# Reshaping a nanobody against a DUF960 protein

The target is a DUF960 domain-containing protein from *Butyricicoccus pullicaecorum*.

Target sequence: MKPRYITCGIQTTIPPWLQTLLWYMRDSMEVSERDYLQIFHLSCDGDRQRIEHTQEQPEYKHIVTIPGEQPVEVKVYIIEDPDHITMLLADEY

Starting nanobody, numbered sequentially along the chain: QVQLVESGGGSVQAGGSLRLSCAASGSIFSIRAVGWFRQAPGKEREGVAALRREYGLTYYANSVKGRFTVSLDNAKNTVYLQMNSLKPEDTALYYCAAAVEKSPFFLRPESYEYWGQGTQVTVSA

In silico complex, binder last:
């Protein structure tokens, strides 16, 4: 299993439970092939946390909306490279 | 400043093969990725294949996986697109593009700053 990293932006912006959920959403994808780039659009849906998870090739889209104490508004990437996988904020790329 | 020149387009029957070439010149060491794009009449330009300089990775649109292969000849500063098992749906004007700015989206036209003039590929039934 490849080593996984998070950036400083993830560590300071995304609570640990949400980080765990994003990893789980990637790991549990029901798709013929997982793309190198997973895109998570985190948004506030009232007082709930909305998460839109997509990849481009092949196309995949999965949306969850869950109770959240303090929903966050940010775009997150999980990028797989040959020897590691990194979770980062889109603006950190 | 990067200049790109495509060649190798033409007409083939369905099931045939073509190899496109993209010769790069100018500030080639600033290139982070080379991509192949195509545009059919009345459609948006779409990503087909890309070669990422870091790690030497390749990416393909789902519609061409297993049929098309992108490769690089460093000595000639030339990127190739080998197109096998061609279908009428592959008919398009094919473009080579180079990215010098950072982007994680290798098959999006918006990630690329330099473009060739295009070479026509026509696949007849």
């Amino acid at each position: 299993m490849k080593p996984r990293y998070i950036t400083c932006g993830i560590q300071t912006t995304i609570p640990p439970w949400l980080q765990t959920l994003l990893w789980y959403m990637r790991d549990s994808m029901e798709v013929s092939e997982r793309d190198y780039l997973q895109i998570f659009h985190l948004s506030c849906d009232g007082d709930r946390q909305r998460i839109e998870h997509t990849q481009e090739q092949p196309e995949y889209k999965h949306i969850v909306t869950i109770p959240g104490e303090q929903p966050v508004e940010v775009k997150v990437y999980i990028i797989e490279d040959p020897d590691h996988i990194t979770m980062l904020l889109a603006d950190e790329y | 400043q990067v200049q790109l020149v495509e060649s190798g387009g033409g007409s083939v029957q369905a099931g045939g093969s073509l190899r496109l070439s993209c010769a790069a010149s100018g500030s080639i060491f600033s290139i982070r990725a080379v991509g192949w794009f195509r545009q059919a009449p009345g459609k948006e330009r779409e990503g087909v294949a890309a070669l990422r300089r870091e790690y030497g990775l390749t990416y393909y649109a789902n519609s061409v996986k297993g049929r098309f292969t992108v490769s690089l000849d460093n000595a000639k500063n030339t990127v190739y697109l080998q197109m096998n098992s061609l279908k009428p749906e592959d008919t398009a004007l094919y473009y080579c593009a180079a990215a010098v700015e950072k982007s994680p989206f290798f098959l999006r036209p918006e990630s690329y700053e330099y473009w060739g003039q295009g070479t026509q590929v026509t696949v007849s039934a």

All structures and outcomes here are model-based predictions, untested by experiment.

## CDR3 at the target's surface

Is a nanobody with leucine in place of Pro104 and threonine in place of Phe105 a better binder than the template, the best design so far? No, it is predicted to be far poorer. Pro104 lies against the target's Tyr77 and Tyr93, and Phe105 against its Leu37, Ile39 and Tyr77. The variant finds no reliable pose, perhaps because this hydrophobic fit is disturbed.

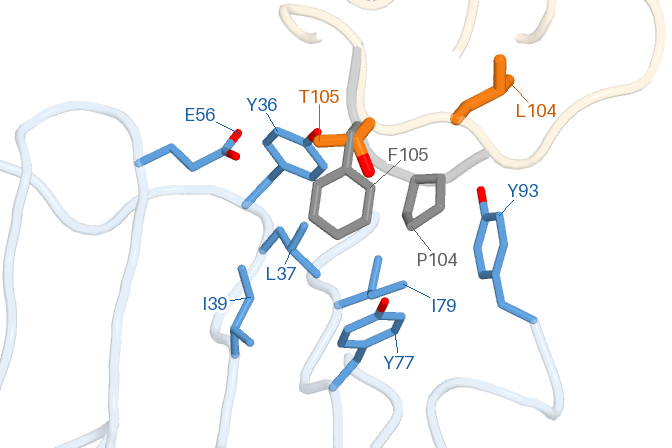
Leu104 and Thr105 overlaid on the template's pose near target Leu37, Ile39 and Tyr77, with old side chains gray, new ones orange and target residues blue. These views use one predicted model apiece and draw its polar contacts as dashes; the text goes by what most predictions agree on, which may be fewer bonds.

What happens to binding with methionine in place of Leu107? It is expected to weaken. Leucine rests against the target's Gln57, whereas the more flexible methionine makes no lasting contact. Despite gains nearby, the nanobody's Phe106 loses its backbone hydrogen bond to target Tyr36.

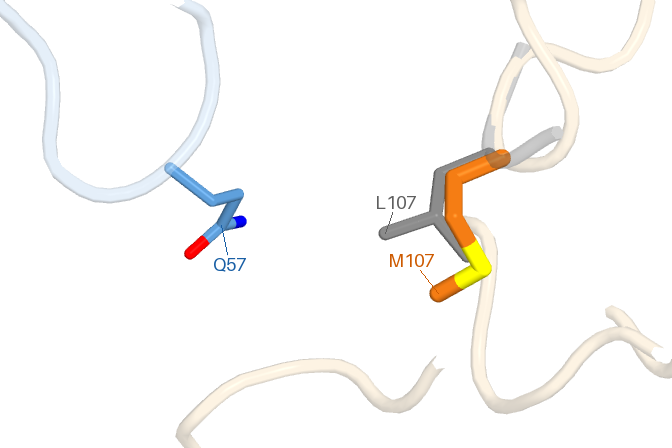
Methionine in place of Leu107, with target Gln57.

## CDR2 and its neighboring loops

What is the predicted effect of tyrosine in place of Arg52, proline in place of Ser103 and isoleucine in place of Leu107? Strongly negative. No convincing complex forms. Tyrosine cannot reproduce Arg52's salt bridge to target Asp81, though the CDR3 replacements beside target Tyr93 and Gln57 may also contribute.

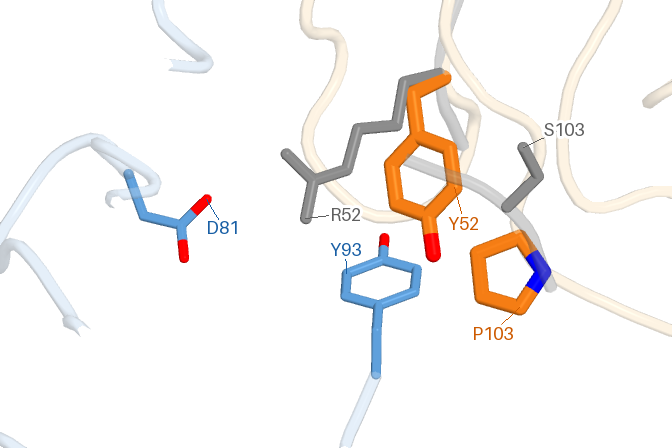
Tyr52 and Pro103 overlaid on the template's pose, with target Asp81 and Tyr93.

Do glycine in place of Arg52, valine in place of Leu57 and tryptophan in place of Tyr59 make a better binder? No, the model rates it far poorer and cannot place it confidently. The original residues meet the target's Asp81, Pro82 and Tyr36, respectively, so much of CDR2's footing changes at once.

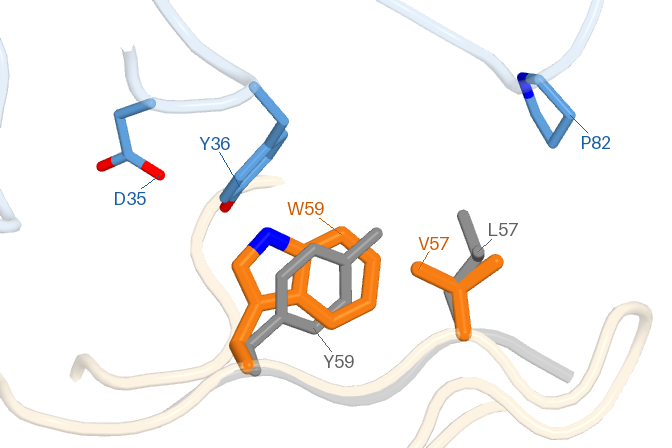
Val57 and Trp59 overlaid on the template's pose, with target Asp35, Tyr36 and Pro82.

What happens with tyrosine in place of Leu57? Predicted binding gets weaker. The ring still touches target Pro82, but the nanobody's Tyr55 loses contact with Asp81 next door, hinting at crowding.

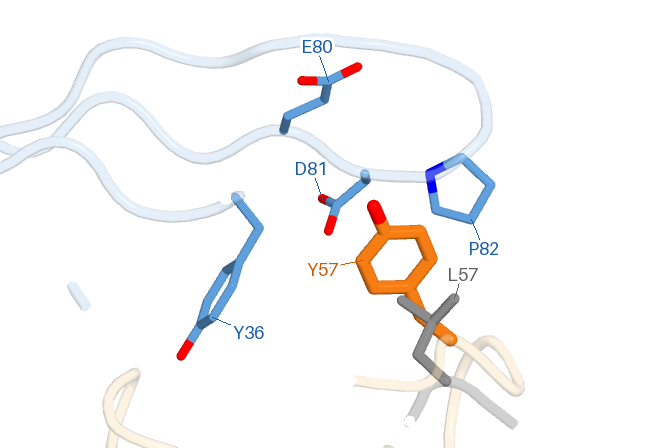
Tyrosine in place of Leu57, with target Tyr36, Asp81 and Pro82.

What is the computed effect of threonine in place of Leu57? Positive. Threonine keeps the contact with target Pro82 and adds none, so contacts don't explain the gain. A compact, partly polar side chain may suit this spot beside an acidic loop. This variant becomes the template.

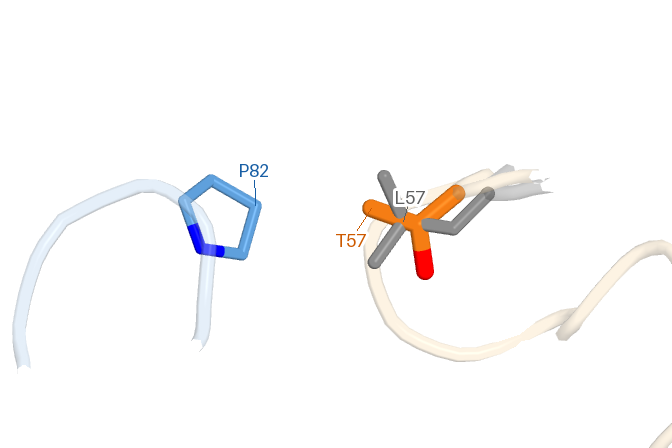
Threonine in place of Leu57, with target Pro82.

## Position 104 and the target's strands

Is the variant with methionine in place of Val34, serine in place of Thr57 and leucine in place of Pro104 a better binder? No, a far poorer one is predicted. Position 34 stays off the target, and serine still touches its Pro82. Leu104 newly reaches target Leu37 and Ile79, while the nanobody's Phe105 slips off target Tyr77.

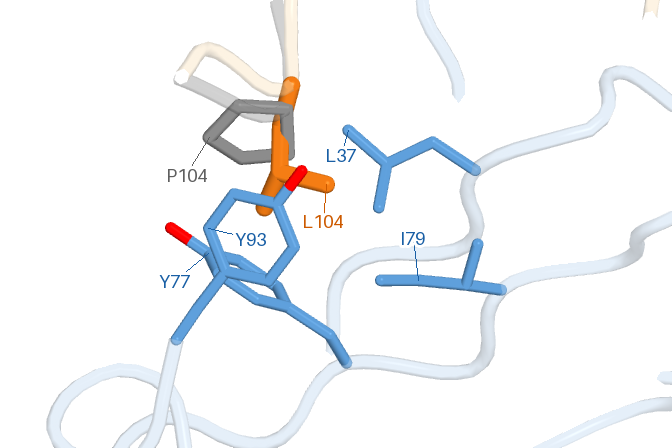
Leucine in place of Pro104, with target Leu37, Tyr77, Ile79 and Tyr93.

What happens with only leucine in place of Pro104? Modelled binding gets much weaker. Leucine keeps proline's contacts, including a backbone hydrogen bond to target Tyr36, and adds the target's Leu37 and Ile79. Extra contact is therefore no guarantee: proline's rigid ring probably holds CDR3 in shape. This replacement could alone account for the setbacks in both earlier variants carrying it.

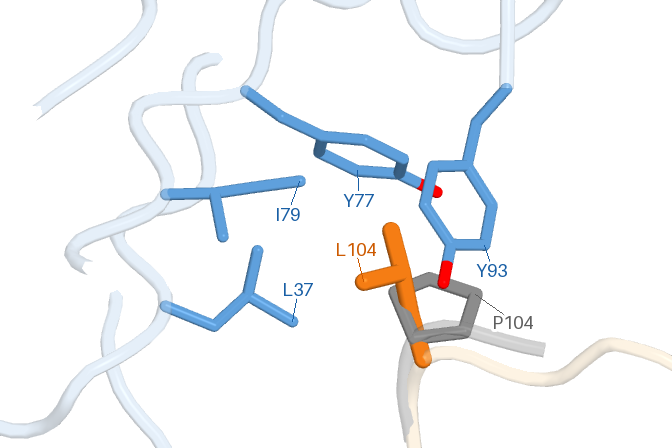
Leu104 as a lone replacement, with target Leu37, Tyr77, Ile79 and Tyr93.

## The acidic residues and the Tyr93 edge

What is the expected effect of glutamine in place of Arg52 and histidine in place of Arg108? Strongly negative. Gln52 lets go of target Asp81, and His108 reduces a salt bridge with target Glu56 to a hydrogen bond. These acidic partners seem to prefer positive charge, although the replacements' shares cannot be separated.

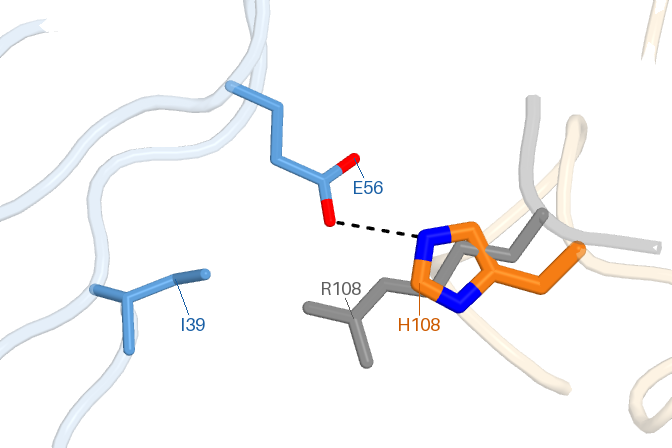
Histidine in place of Arg108, with target Ile39 and Glu56.

Do tyrosine in place of Arg32, methionine in place of Val34 and lysine in place of Glu101 make a better binder? Yes, the prediction is better, and all three enter the template. Arg32 has no stable partner, whereas Tyr32 in CDR1 lies against target Tyr93 and hydrogen-bonds to it. That is a plausible cause, but Met34 and Lys101 could help without touching the target. Elsewhere, the nanobody's Tyr60 gains a backbone hydrogen bond to target Gln57, and its Tyr55 leaves the interface.

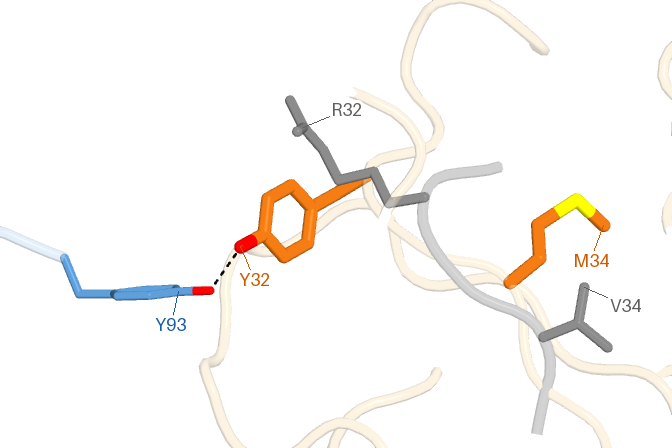
Tyrosine in place of Arg32 and methionine in place of Val34, with target Tyr93.

What happens with tyrosine in place of Ser103 and asparagine in place of Arg108? Predicted binding drops sharply, and no dependable pose emerges. Serine only grazes target Tyr93, but a ring may not fit there, and neutral asparagine cannot keep the salt bridge to target Glu56.

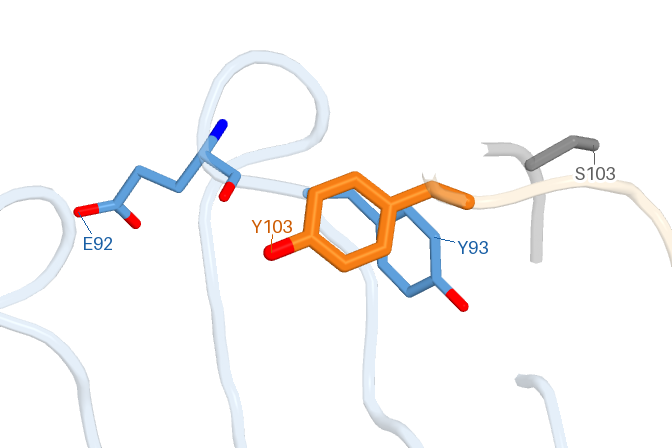
Tyr103 overlaid on the template's pose, with target Glu92 and Tyr93.

What is the modelled effect of alanine in place of Arg53 and valine in place of Tyr55? Positive, so both join the template. Neither CDR2 position holds a contact with the target before or after, leaving the gain unexplained. Trimming bulky, unengaged side chains might help the loop settle.

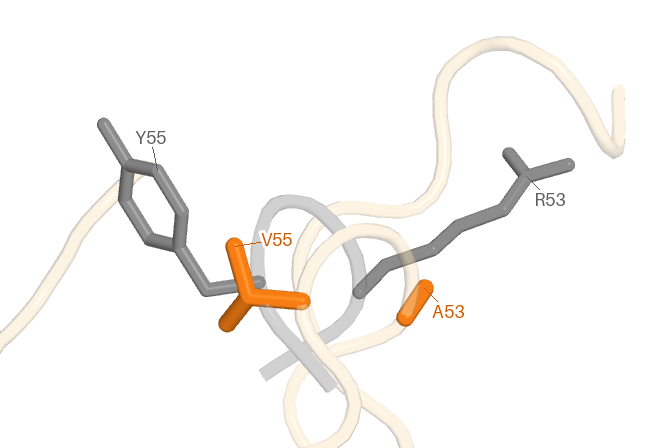
Alanine in place of Arg53 and valine in place of Tyr55, with no target residue close enough to draw.

Is the variant with histidine in place of Thr57, leucine in place of Ser103 and asparagine in place of Arg108 a better binder? No, it is computed to be far poorer, without a trustworthy pose. It adds bulk beside the target's Pro82 and Tyr93 and removes the charge facing its Glu56. Any of these could be responsible.

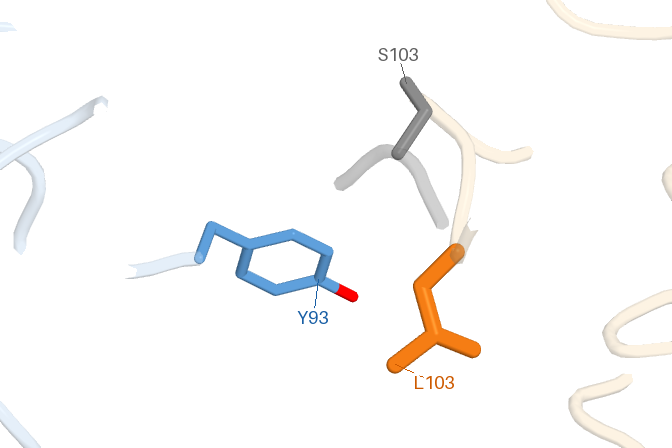
Leu103 overlaid on the template's pose, with target Tyr93.

## Around the target's Tyr36 and Gln57

What happens with phenylalanine in place of Tyr59? Binding is predicted to weaken greatly. Either ring sits against target Tyr36, so the contacts offer no explanation. Only a hydroxyl is removed, suggesting that it matters in the polar surroundings near target Asp81.

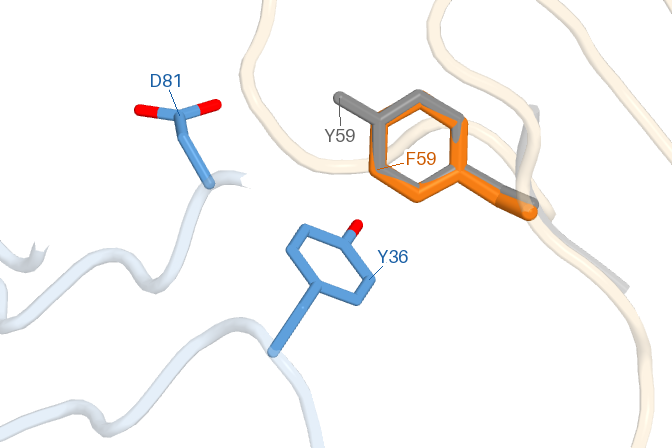
Phenylalanine in place of Tyr59, with target Tyr36 and Asp81.

What is the expected effect of lysine in place of Leu107? Negative. Leucine now merely brushes target Gln57, while lysine hydrogen-bonds to it and forms a salt bridge with target Asp35. However, the nanobody's Tyr60 loses its backbone hydrogen bond to Gln57. As with methionine, a long, flexible side chain may unsettle neighboring contacts.

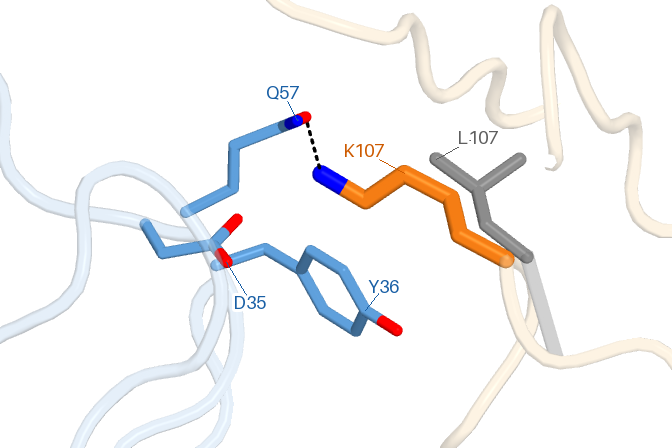
Lysine in place of Leu107, with target Asp35, Tyr36 and Gln57.

Does leucine in place of Phe106 make a better binder? No, the prediction is far poorer. The backbone hydrogen bond to target Tyr36 survives, but the ring's contact with that tyrosine goes. Although other contacts appear, the nanobody's Arg52 loses its salt bridge to target Asp81, and its Tyr60 its bond to target Gln57. The aromatic ring may steady the whole arrangement.

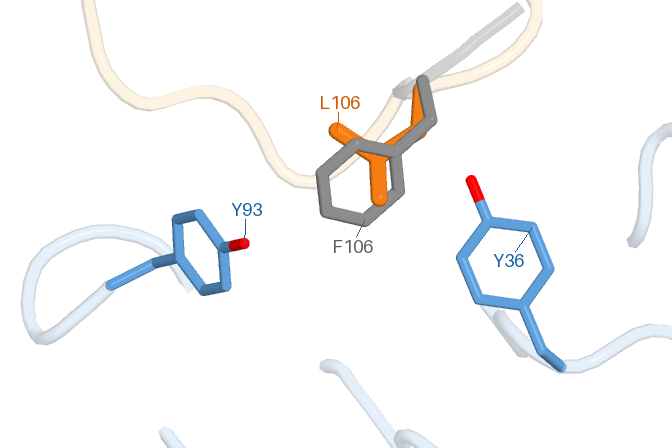
Leucine in place of Phe106, with target Tyr36 and Tyr93.

## The whole interface

The best design carries Tyr32, Met34, Ala53, Val55, Thr57 and Lys101. It is predicted to bind far better than the starting nanobody, with a confidently modelled interface.

Final sequence: QVQLVESGGGSVQAGGSLRLSCAASGSIFSIYAMGWFRQAPGKEREGVAALRAEVGTTYYANSVKGRFTVSLDNAKNTVYLQMNSLKPEDTALYYCAAAVKKSPFFLRPESYEYWGQGTQVTVSA

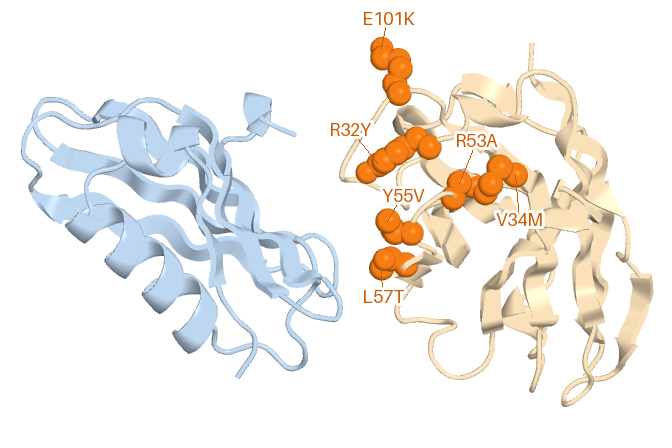
The final complex, with the target pale blue, the nanobody pale orange and side chains that differ from the start as orange spheres.

The predictions favor a CDR3 core of rigid Pro104 and aromatic Phe105 and Phe106, covering the target's Tyr36, Leu37, Ile39 and Tyr77. Around it, the nanobody's Arg52, Arg108 and Lys65 pair with the target's Asp81, Glu56 and Glu33, though none was replaced alone. Its Tyr32 and Lys102 meet target Tyr93, while its framework Tyr60 and Asn62 make backbone hydrogen bonds to target Gln57.

In CDR2, the predictions favor compact threonine at 57, tyrosine with its hydroxyl at 59 and, as a pair, smaller residues at 53 and 55. They argue against leucine at 104 or 106, methionine or lysine in place of Leu107 and tyrosine at 57. Less certainly, since these changes came only in combinations, they discourage enlarging Ser103 or removing the charge at 52 or 108.